# Antibody Fv mutations against Cellvibrionales BolA

The target was the cell division protein BolA from Cellvibrionales: MESSVRLEINKLLEKQFPNCKIKVEGDNGHYGIDITGEIFSGLNSVKRQQSVYQVINDYIKNGTIHAVIIKACTPDEI

The starting antibody Fv was: VH: QVQLQESGPGLVQPSQSLSITCTVSGFSLSFVQVHWVRQSPGKGLEWLGVIIGEAIEEYNAAFISRLSISKDNSKSQVFFKMNSLQTNDTAIYFCVREDLVSPGESYWGQGTLVTVSA VL: DVLMTQTPLSLPVSLGDQASISCRSSQTLLNSNANNLLEWYLQKPGQSPKLLIYKLSNRASGVPDRFSGSGSGTDFTLKISRVEAADLGVYYCFQDGRDDYTFGGGTKLEIK

Predicted structure:
């Protein structure tokens, strides 16, 4: 169920990024992740992307996620 | 089999632009990052920039005013464009694939020599 | 910018020797969960660089266990327990633990 996939992604992200604001949108293998938190301070764009990809890794490998757009910011950047 | 192949002009005149195409095979560009690195006798290895995910880009600060990186996932190609070349831009240019979901795997193209000479 | 300084510039060895290559950064490479994001590459004559070690001490696929990486803070070492002919070439350290990315100047491992 697609709403279950979004909820699973959101739970994974909340566990790994407990002090962040997280929004997960999308369906049918195409998702957007908007995540904001101080944990990204001092990280360049590539490091931020890598940190999120590592959390959702299993869903990419098993084909559940076909495409994802990730926006990872500090609170000061929004 | 993972392969990357750079294709560039060989010789460029000063003040002109450099365009290099990295053609990849054996993997999809969707979940990798592609870096550009050059090697010259005067400066050794220099990291130039990277493109990741849905076209998130990061550049070496010394090059950001004259460098752009883009890609076309459907053609399995990454594009490198650098403006205003000078003779000290003479180098071997590499594209480098790093996997976003399997760290410790890094694959380099064979490199393409670019000579900047009048 | 983080400067990466390698020593020695040239390291002559006999086959079967131990080899030790040093890399020092101008700033600490530690960050919270990334540890030291320091890599080692080997470039053999006429070839592209190849990854040996990532995240300070992890061997890349196919790299023999006679290669080991260690260090912390600003001081890093690559050790080769028994040098073979296939190990000759130029070794580079590389940091991506900050928001810039820099290579060391290289260390040439060569026969005495």
């Amino acid at each position: 169920m697609e709403s279950s996939v979004r909820l699973e992604i959101n739970k994974l992200l909340e566990k790994q990024f407990p002090n962040c604001k997280i929004k997960v949108e999308g369906d049918n293998g195409h998702y957007g992740i908007d995540i904001t938190g101080e944990i990204f301070s001092g990280l360049n764009s590539v490091k931020r992307q890598q940190s999120v990809y590592q959390v959702i890794n299993d869903y990419i490998k098993n084909g559940t996620i076909h495409a994802v757009i990730i926006k990872a910011c500090t609170p000061d950047e929004i | 089999q993972v392969q990357l192949q750079e294709s560039g002009p060989g010789l460029v005149q000063p003040s002109q632009s450099l365009s290099i195409t990295c053609t990849v095979s054996g993997f999809s560009l969707s979940f990798v990052q592609v870096h550009w690195v050059r090697q010259s006798p005067g400066k050794g290895l220099e990291w130039l920039g990277v493109i990741i995910g849905e076209a998130i880009e990061e550049y070496n600060a010394a090059f950001i005013s004259r460098l752009s990186i883009s890609k076309d996932n459907s053609k399995s190609q990454v594009f490198f464009k650098m403006n205003s070349l000078q003779t000290n831009d003479t180098a071997i240019y590499f594209c480098v694939r790093e996997d976003l979901v399997s760290p410790g795997e890094s694959y380099w193209g064979q490199g393409t020599l670019v000579t900047v000479s009048a | 910018d983080v400067l990466m300084t390698q020593t020695p510039l040239s390291l002559p060895v006999s086959l079967g020797d131990q080899a030790s290559i040093s890399c020092r950064s101008s700033q600490t490479l530690l960050n919270s969960n990334a540890n030291n994001l320091l890599e080692w590459y080997l470039q053999k004559p006429g070839q592209s660089p190849k990854l040996l070690i990532y995240k300070l001490s992890n061997r890349a696929s196919g790299v023999p266990d006679r290669f080991s990486g260690s260090g912390s803070g600003t001081d890093f070492t690559l050790k080769i327990s028994r040098v073979e002919a296939a190990d000759l070439g130029v070794y580079y350290c590389f940091q991506d633990g900050r928001d810039d990315y820099t290579f060391g100047g290289g260390t040439k491992l060569e026969i005495k």

Numbering runs sequentially along each chain. Binder residues are marked VH or VL, and unmarked residues belong to BolA. All structures and outcomes came from computation, with nothing measured experimentally.

The site centred on a helical stretch from Ser45 to Lys61, with the preceding Asn44 loop and a nearby strand. Initially, VL met Asn44 and Lys47, while VH covered Val46, Gln49 and Gln50 and laid its Phe31 against Tyr53, Ile60 and His66. Each mutant was compared with the parent sequence, meaning the best design up to that point.

## VH Ile52 to Thr, VH Val101 to Ser, VL Arg98 to Lys

These mutations were predicted to be highly detrimental to binding. VH Ile52 had packed against Val46 and Gln49, and VH Val101 against Asn57, Ile60 and Lys61. Smaller polar replacements may have weakened both patches, but no reliable complex emerged to confirm this.

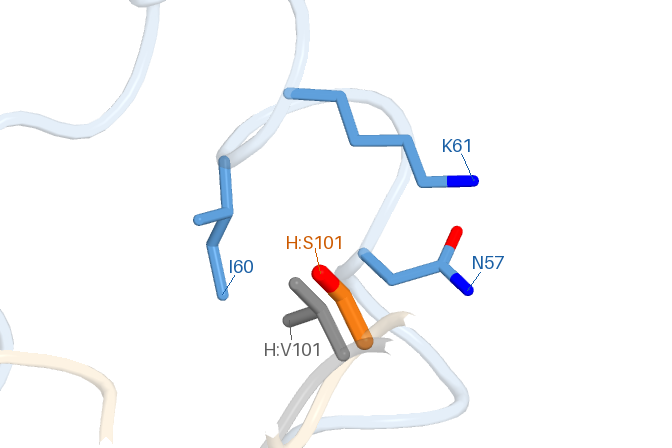
VH Val101 to Ser near Asn57, Ile60 and Lys61, with the old side chain gray, the new one orange and target residues blue. Here and below, any dashes link polar atoms that lie close in one sampled model; the text follows the consensus of the predictions, so the two can differ.

## VH Ile52 to Leu

Introducing leucine here left predicted affinity about the same. It kept the Val46 contact and gave up Gln49, suggesting some freedom in side-chain shape. The parent sequence stayed.

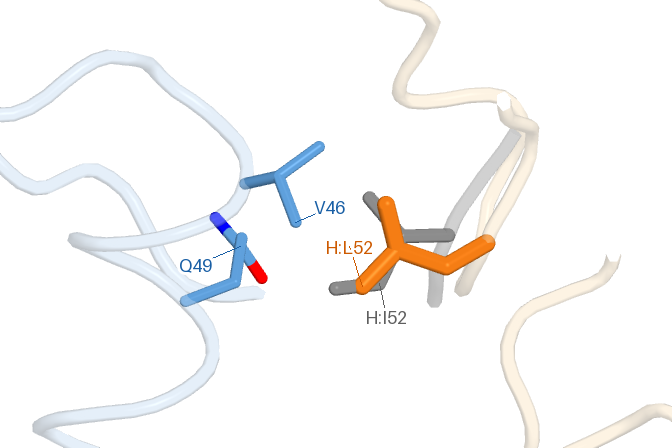
VH Ile52 to Leu beside Val46 and Gln49.

## VH Gln33 to Leu, VH Glu58 to Ile, VH Ser102 to Gly, VL Tyr101 to Trp

With these in place, predicted engagement was far worse, and the binding mode was uncertain. Leucine could not reproduce the hydrogen bond from VH Gln33 to Gln50, and tryptophan lacked the hydroxyl of VL Tyr101, which had bonded to Asn44. Either loss could have contributed.

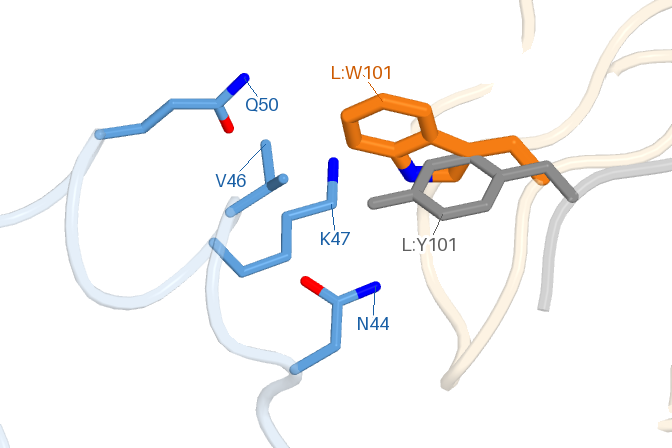
VL Tyr101 to Trp, laid onto the parent's pose, near Asn44, Val46 and Lys47.

## VH Phe31 to Gly, VH Val50 to Lys, VH Gly53 to Asp, VH Leu100 to Ala

This set was predicted to harm binding severely and gave no dependable pose. It stripped two large side chains, VH Phe31 and VH Leu100, from Tyr53 and introduced a charge where VH Val50 had met Val46. Lost hydrophobic packing was a plausible cause.

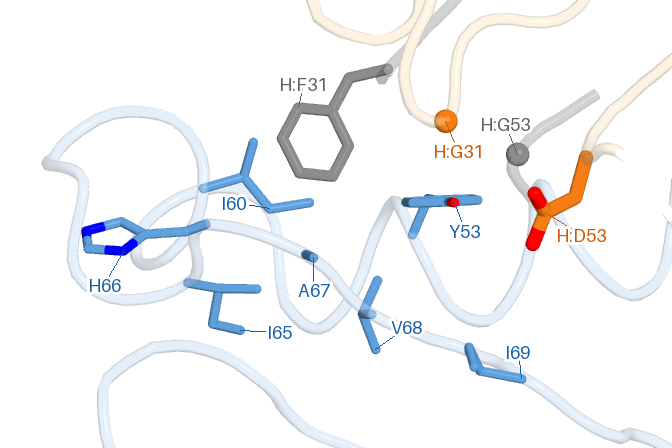
VH Phe31 to Gly and VH Gly53 to Asp, laid onto the parent's pose, near Tyr53, Ile60 and His66.

## VL Leu37 to Tyr

Introducing this tyrosine raised predicted affinity greatly, and the mutant became the parent sequence. Both side chains packed against Lys47, but the ring may have offered a broader surface for lysine's long chain. Elsewhere, VH Val101 gained Tyr53 packing and a backbone hydrogen bond to Gln54, while contacts with Val46, Lys61 and Ile69 lapsed, suggesting that the interface had resettled.

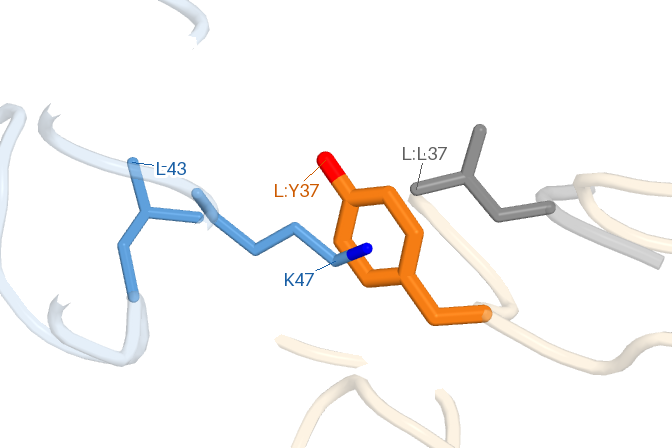
VL Leu37 to Tyr beside Leu43 and Lys47.

## VL Asn31 to Phe

With this phenylalanine, the target was predicted to be engaged about as well as before. The ring packed against Gly42 and Leu43, which asparagine had only grazed. Lost VH contacts with His66 and Gln54 may have offset that gain, and the mutation was set aside.

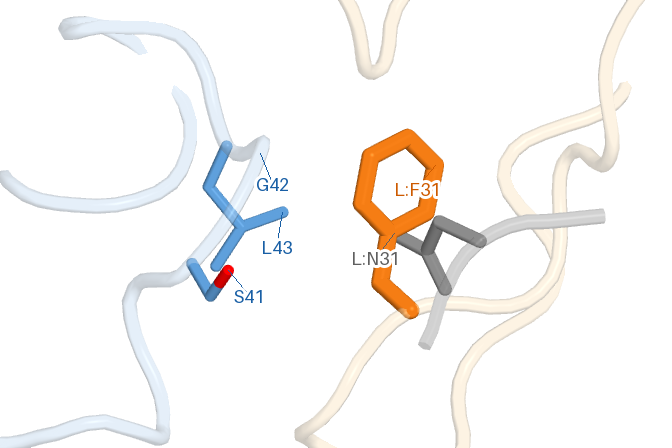
VL Asn31 to Phe beside Gly42 and Leu43.

## VH Glu58 to Leu, VH Pro103 to Gly, VL Arg98 to Lys

These mutations were predicted to be detrimental. VH Leu58 still touched Ser45 but could not hydrogen-bond to it as glutamate had, and the backbone bond from VL position 98 to Asn44 disappeared. Glycine may also have loosened the third VH binding loop.

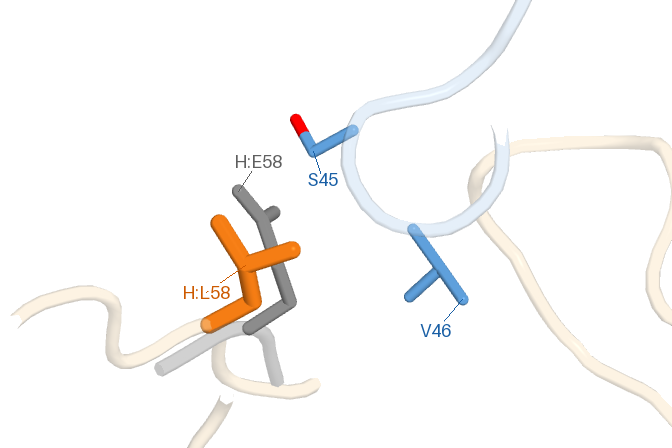
VH Glu58 to Leu beside Ser45 and Val46.

## VL Tyr101 to Ser

Introducing this serine lowered predicted affinity. Tyrosine had hydrogen-bonded to Asn44 and packed against it and Val46, whereas serine scarcely reached Asn44. A hydroxyl apparently needed the ring's length to be useful here, and new contacts with Ile39 and Leu43 did not compensate.

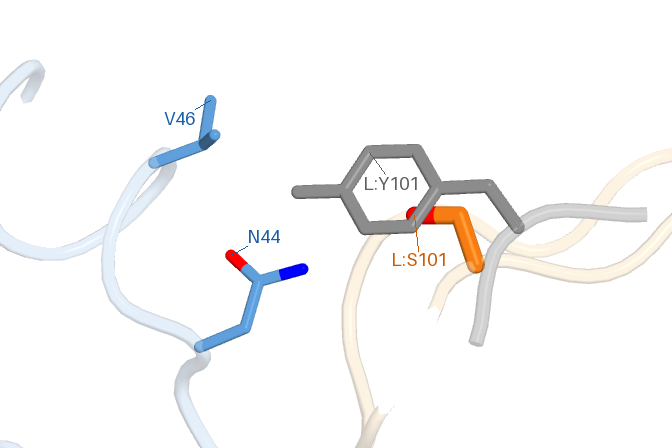
VL Tyr101 to Ser near Asn44 and Val46.

## VH Ile52 to Ser, VH Glu54 to Asp, VH Asp99 to Ser, VL Asn31 to Phe

With these in place, predicted engagement improved, and all four were carried forward. VH Ser52 traded packing for a hydrogen bond to Gln49, and VH Asp54 and the unchanged VH Gln33 also bonded to it. VL Phe31 again covered Gly42 and Leu43. Since that ring had been neutral alone, the network around Gln49 was the likelier explanation.

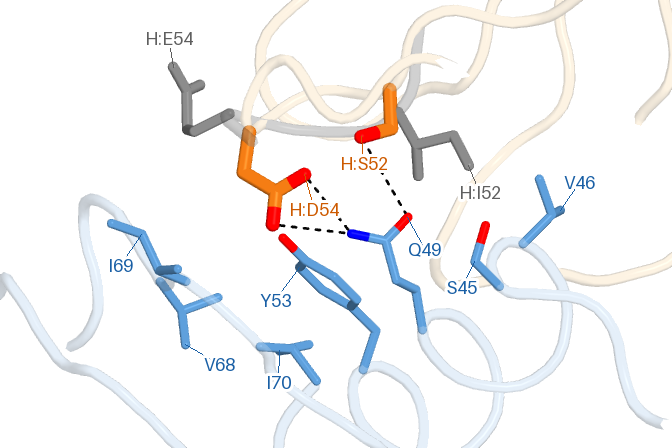
VH Glu54 to Asp and VH Ile52 to Ser near Val46, Gln49 and Val68.

## VH Ser52 to Leu, VH Val101 to Pro, VH Glu105 to Asp

This combination was predicted to be beneficial and became the parent sequence. VH Leu52 exchanged serine's hydrogen bond for packing against Ser45 and Gln49. VH Pro101 met Gln54 instead of Tyr53 and Asn57, perhaps stiffening its loop, while VH Asp105 made no lasting contact. The unchanged VH Phe31 gained Ile65, Ala67 and Val68, though no single mutation could be credited.

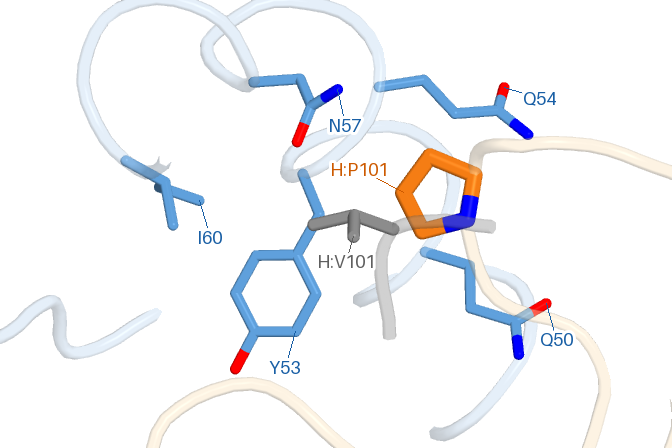
VH Val101 to Pro near Tyr53, Gln54 and Asn57.

## VH Gln33 to Arg, VH Leu52 to Ile, VH Glu98 to Lys, VH Ser99 to Leu

Introducing these cut predicted affinity sharply and left no credible pose. VH Glu98 had formed a salt bridge with Lys47, which lysine would be expected to repel. Arginine may also have been too long to preserve the bonds from VH Gln33 to Gln49 and Gln50.

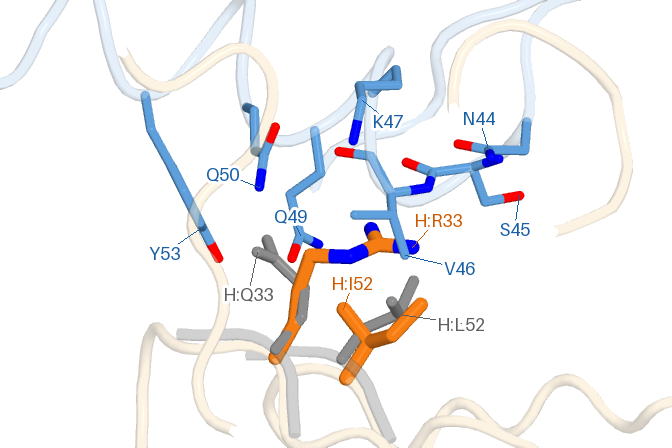
VH Gln33 to Arg and VH Leu52 to Ile, laid onto the parent's pose, near Val46, Gln49 and Gln50.

## VH Phe31 to Val, VL Tyr37 to Trp, VL Arg98 to Tyr

With these in place, predicted engagement fell far below the parent's. Both VL replacements kept their contacts, but VH Val31 no longer reached Tyr53, Ile65 or His66, suggesting that it underfilled the patch. The salt bridge from VH Glu98 to Lys47 also broke.

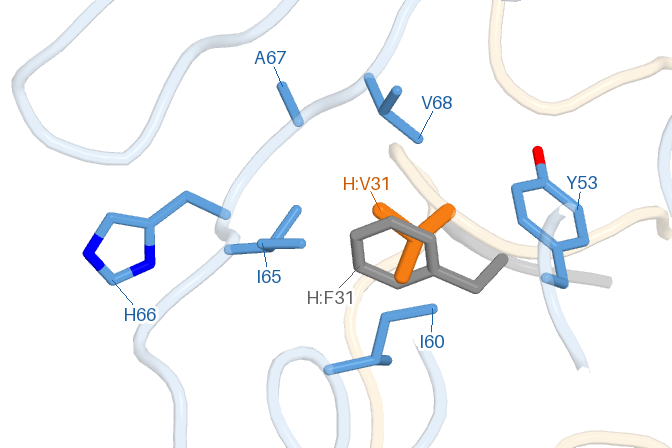
VH Phe31 to Val near Tyr53, Ile60, Ile65 and His66.

## VL Ser32 to Ala

This mutation was predicted to be neutral and was not kept at this stage. Both residues packed against Ile39, so the hydroxyl appeared dispensable.

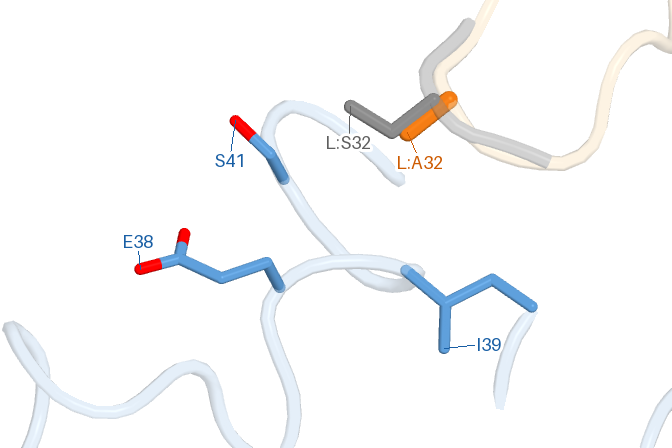
VL Ser32 to Ala beside Ile39.

## VH Phe31 to Tyr, VL Phe31 to Pro, VL Tyr37 to His, VL Asp99 to Glu

Introducing this set greatly lowered predicted affinity, with no trustworthy complex. It altered both VL rings that had covered Leu43 and added a hydroxyl to the ring facing Ile60 and Val68. Any of these might have spoiled the packing.

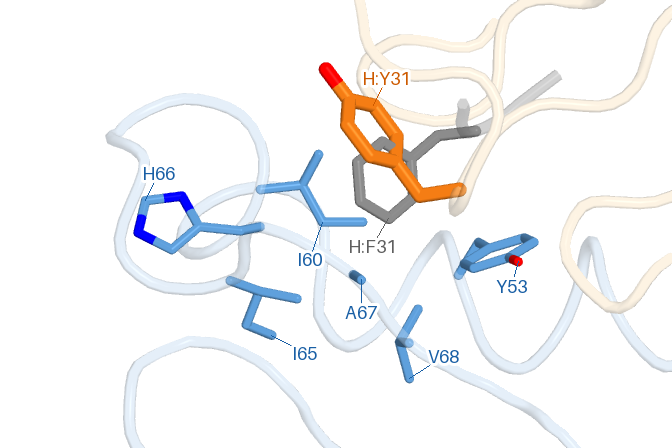
VH Phe31 to Tyr near Tyr53, Ile60 and Val68.

## VH Phe31 to Leu, VH Asp54 to Thr, VL Asp99 to Trp

With these, BolA was predicted to be engaged much less well. VH Leu31 only brushed Ile60, and Gln49 lost its hydrogen bonds from VH positions 33, 53 and 54. New packing by VL Trp99 against Asn44 and Val46 evidently could not make up the difference.

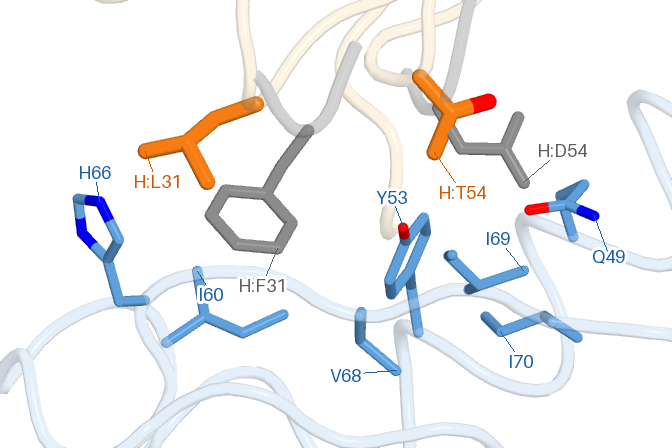
VH Phe31 to Leu and VH Asp54 to Thr near Gln49, Tyr53 and Ile60.

## VH Ser30 to Thr, VH Ser102 to Glu, VL Ser32 to Ala, VL Asp96 to Ala

These mutations were predicted to benefit binding and were carried forward. VL Ala96 gave up aspartate's salt bridge to Lys47 but kept its backbone bond to Asn44, and VL Ala32 still met Ile39. VH Thr30 just reached Tyr53 and His66, while VH Glu102 had no stable partner. The contacts did not explain the gain.

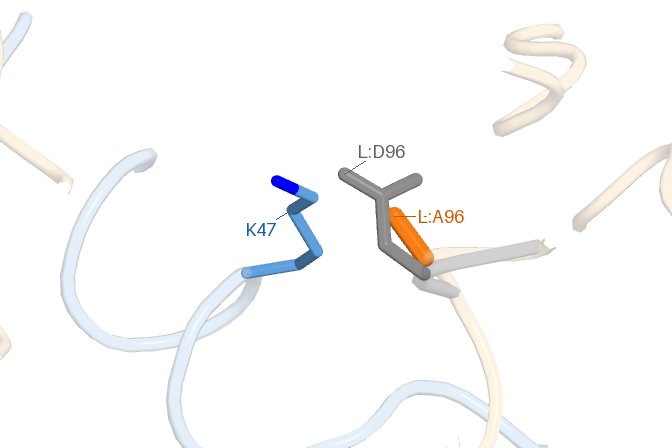
VL Asp96 to Ala beside Lys47.

## VH Leu52 to Val, VH Pro101 to Val, VL Ala32 to Ser, VL Ala96 to Asp

Introducing these lowered predicted affinity steeply, even though the salt bridge from VL Asp96 to Lys47 returned. VH Val52 met Val46 instead of Ser45 and Gln49, VH Val101 exchanged Lys61 for Tyr53, and VH Phe31 lost Ile65, His66 and Ala67. Leucine and proline may together have helped to seat that ring.

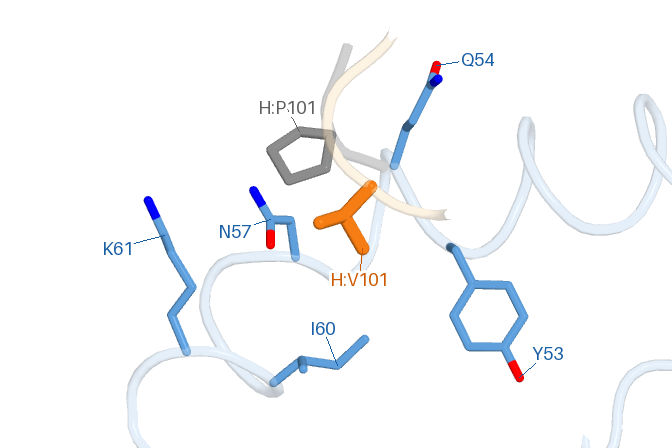
VH Pro101 to Val near Tyr53, Asn57 and Lys61.

## VH Phe31 to Ile, VH Pro101 to Leu, VL Asn33 to Asp, VL Glu39 to Leu

With these in place, predicted engagement was far worse. VH Leu101 packed against Tyr53, Asn57 and Ile60, but VH Ile31 retained only a faint touch on Ile60, and VH Gln33 lost its bonds to Gln49 and Gln50. These losses probably outweighed the added packing.

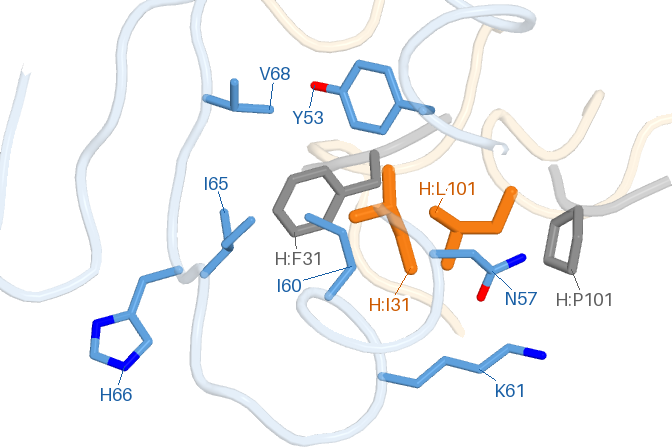
VH Pro101 to Leu and VH Phe31 to Ile near Tyr53, Asn57 and Ile60.

## The resulting design and what BolA favored

The best design was the mutant that added VH Thr30, VH Glu102, VL Ala32 and VL Ala96. It had a confidently modelled interface and was predicted to bind far better than the starting Fv.

Its sequence was: VH: QVQLQESGPGLVQPSQSLSITCTVSGFSLTFVQVHWVRQSPGKGLEWLGVILGDAIEEYNAAFISRLSISKDNSKSQVFFKMNSLQTNDTAIYFCVRESLPEPGDSYWGQGTLVTVSA VL: DVLMTQTPLSLPVSLGDQASISCRSSQTLLFANANNYLEWYLQKPGQSPKLLIYKLSNRASGVPDRFSGSGSGTDFTLKISRVEAADLGVYYCFQAGRDDYTFGGGTKLEIK

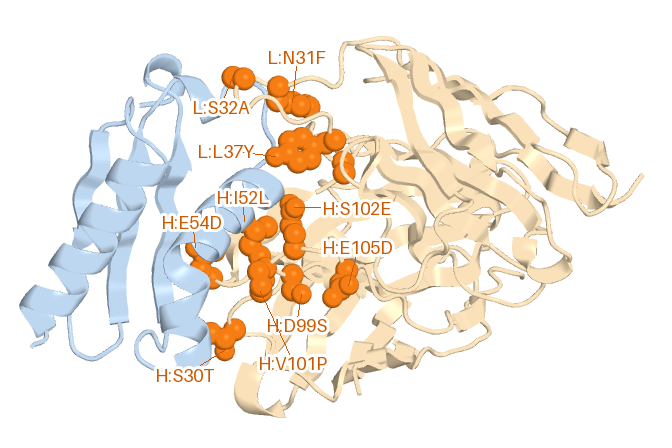
The final complex, with BolA pale blue, the binder pale orange and side chains differing from the start as orange spheres.

The predictions favored three aromatic anchors. VL Tyr37, against Leu43 and Lys47, gave the only gain from a single mutation. VL Tyr101 reached Asn44 where serine fell short. VH Phe31 filled the patch formed by Tyr53, Ile60 and Ile65 through Val68, and every mutant replacing it fared far worse, although each carried other changes.

Between these anchors, the models favored polar partners: VH Gln33 for Gln49 and Gln50, VH Asp54 for Gln49, VH Glu58 for Ser45, VH Glu98 for Lys47, and the backbone of VL positions 96 to 98 for Asn44. VH Leu52 and VH Pro101 appeared to suit the helix when combined. VL position 32 accepted either small residue tried, and the salt bridge from VL position 96 was expendable.

The predictions argued against shrinking the aromatic anchors, placing positive charge opposite Lys47, or giving up the hydrogen-bond network around Gln49 and Gln50.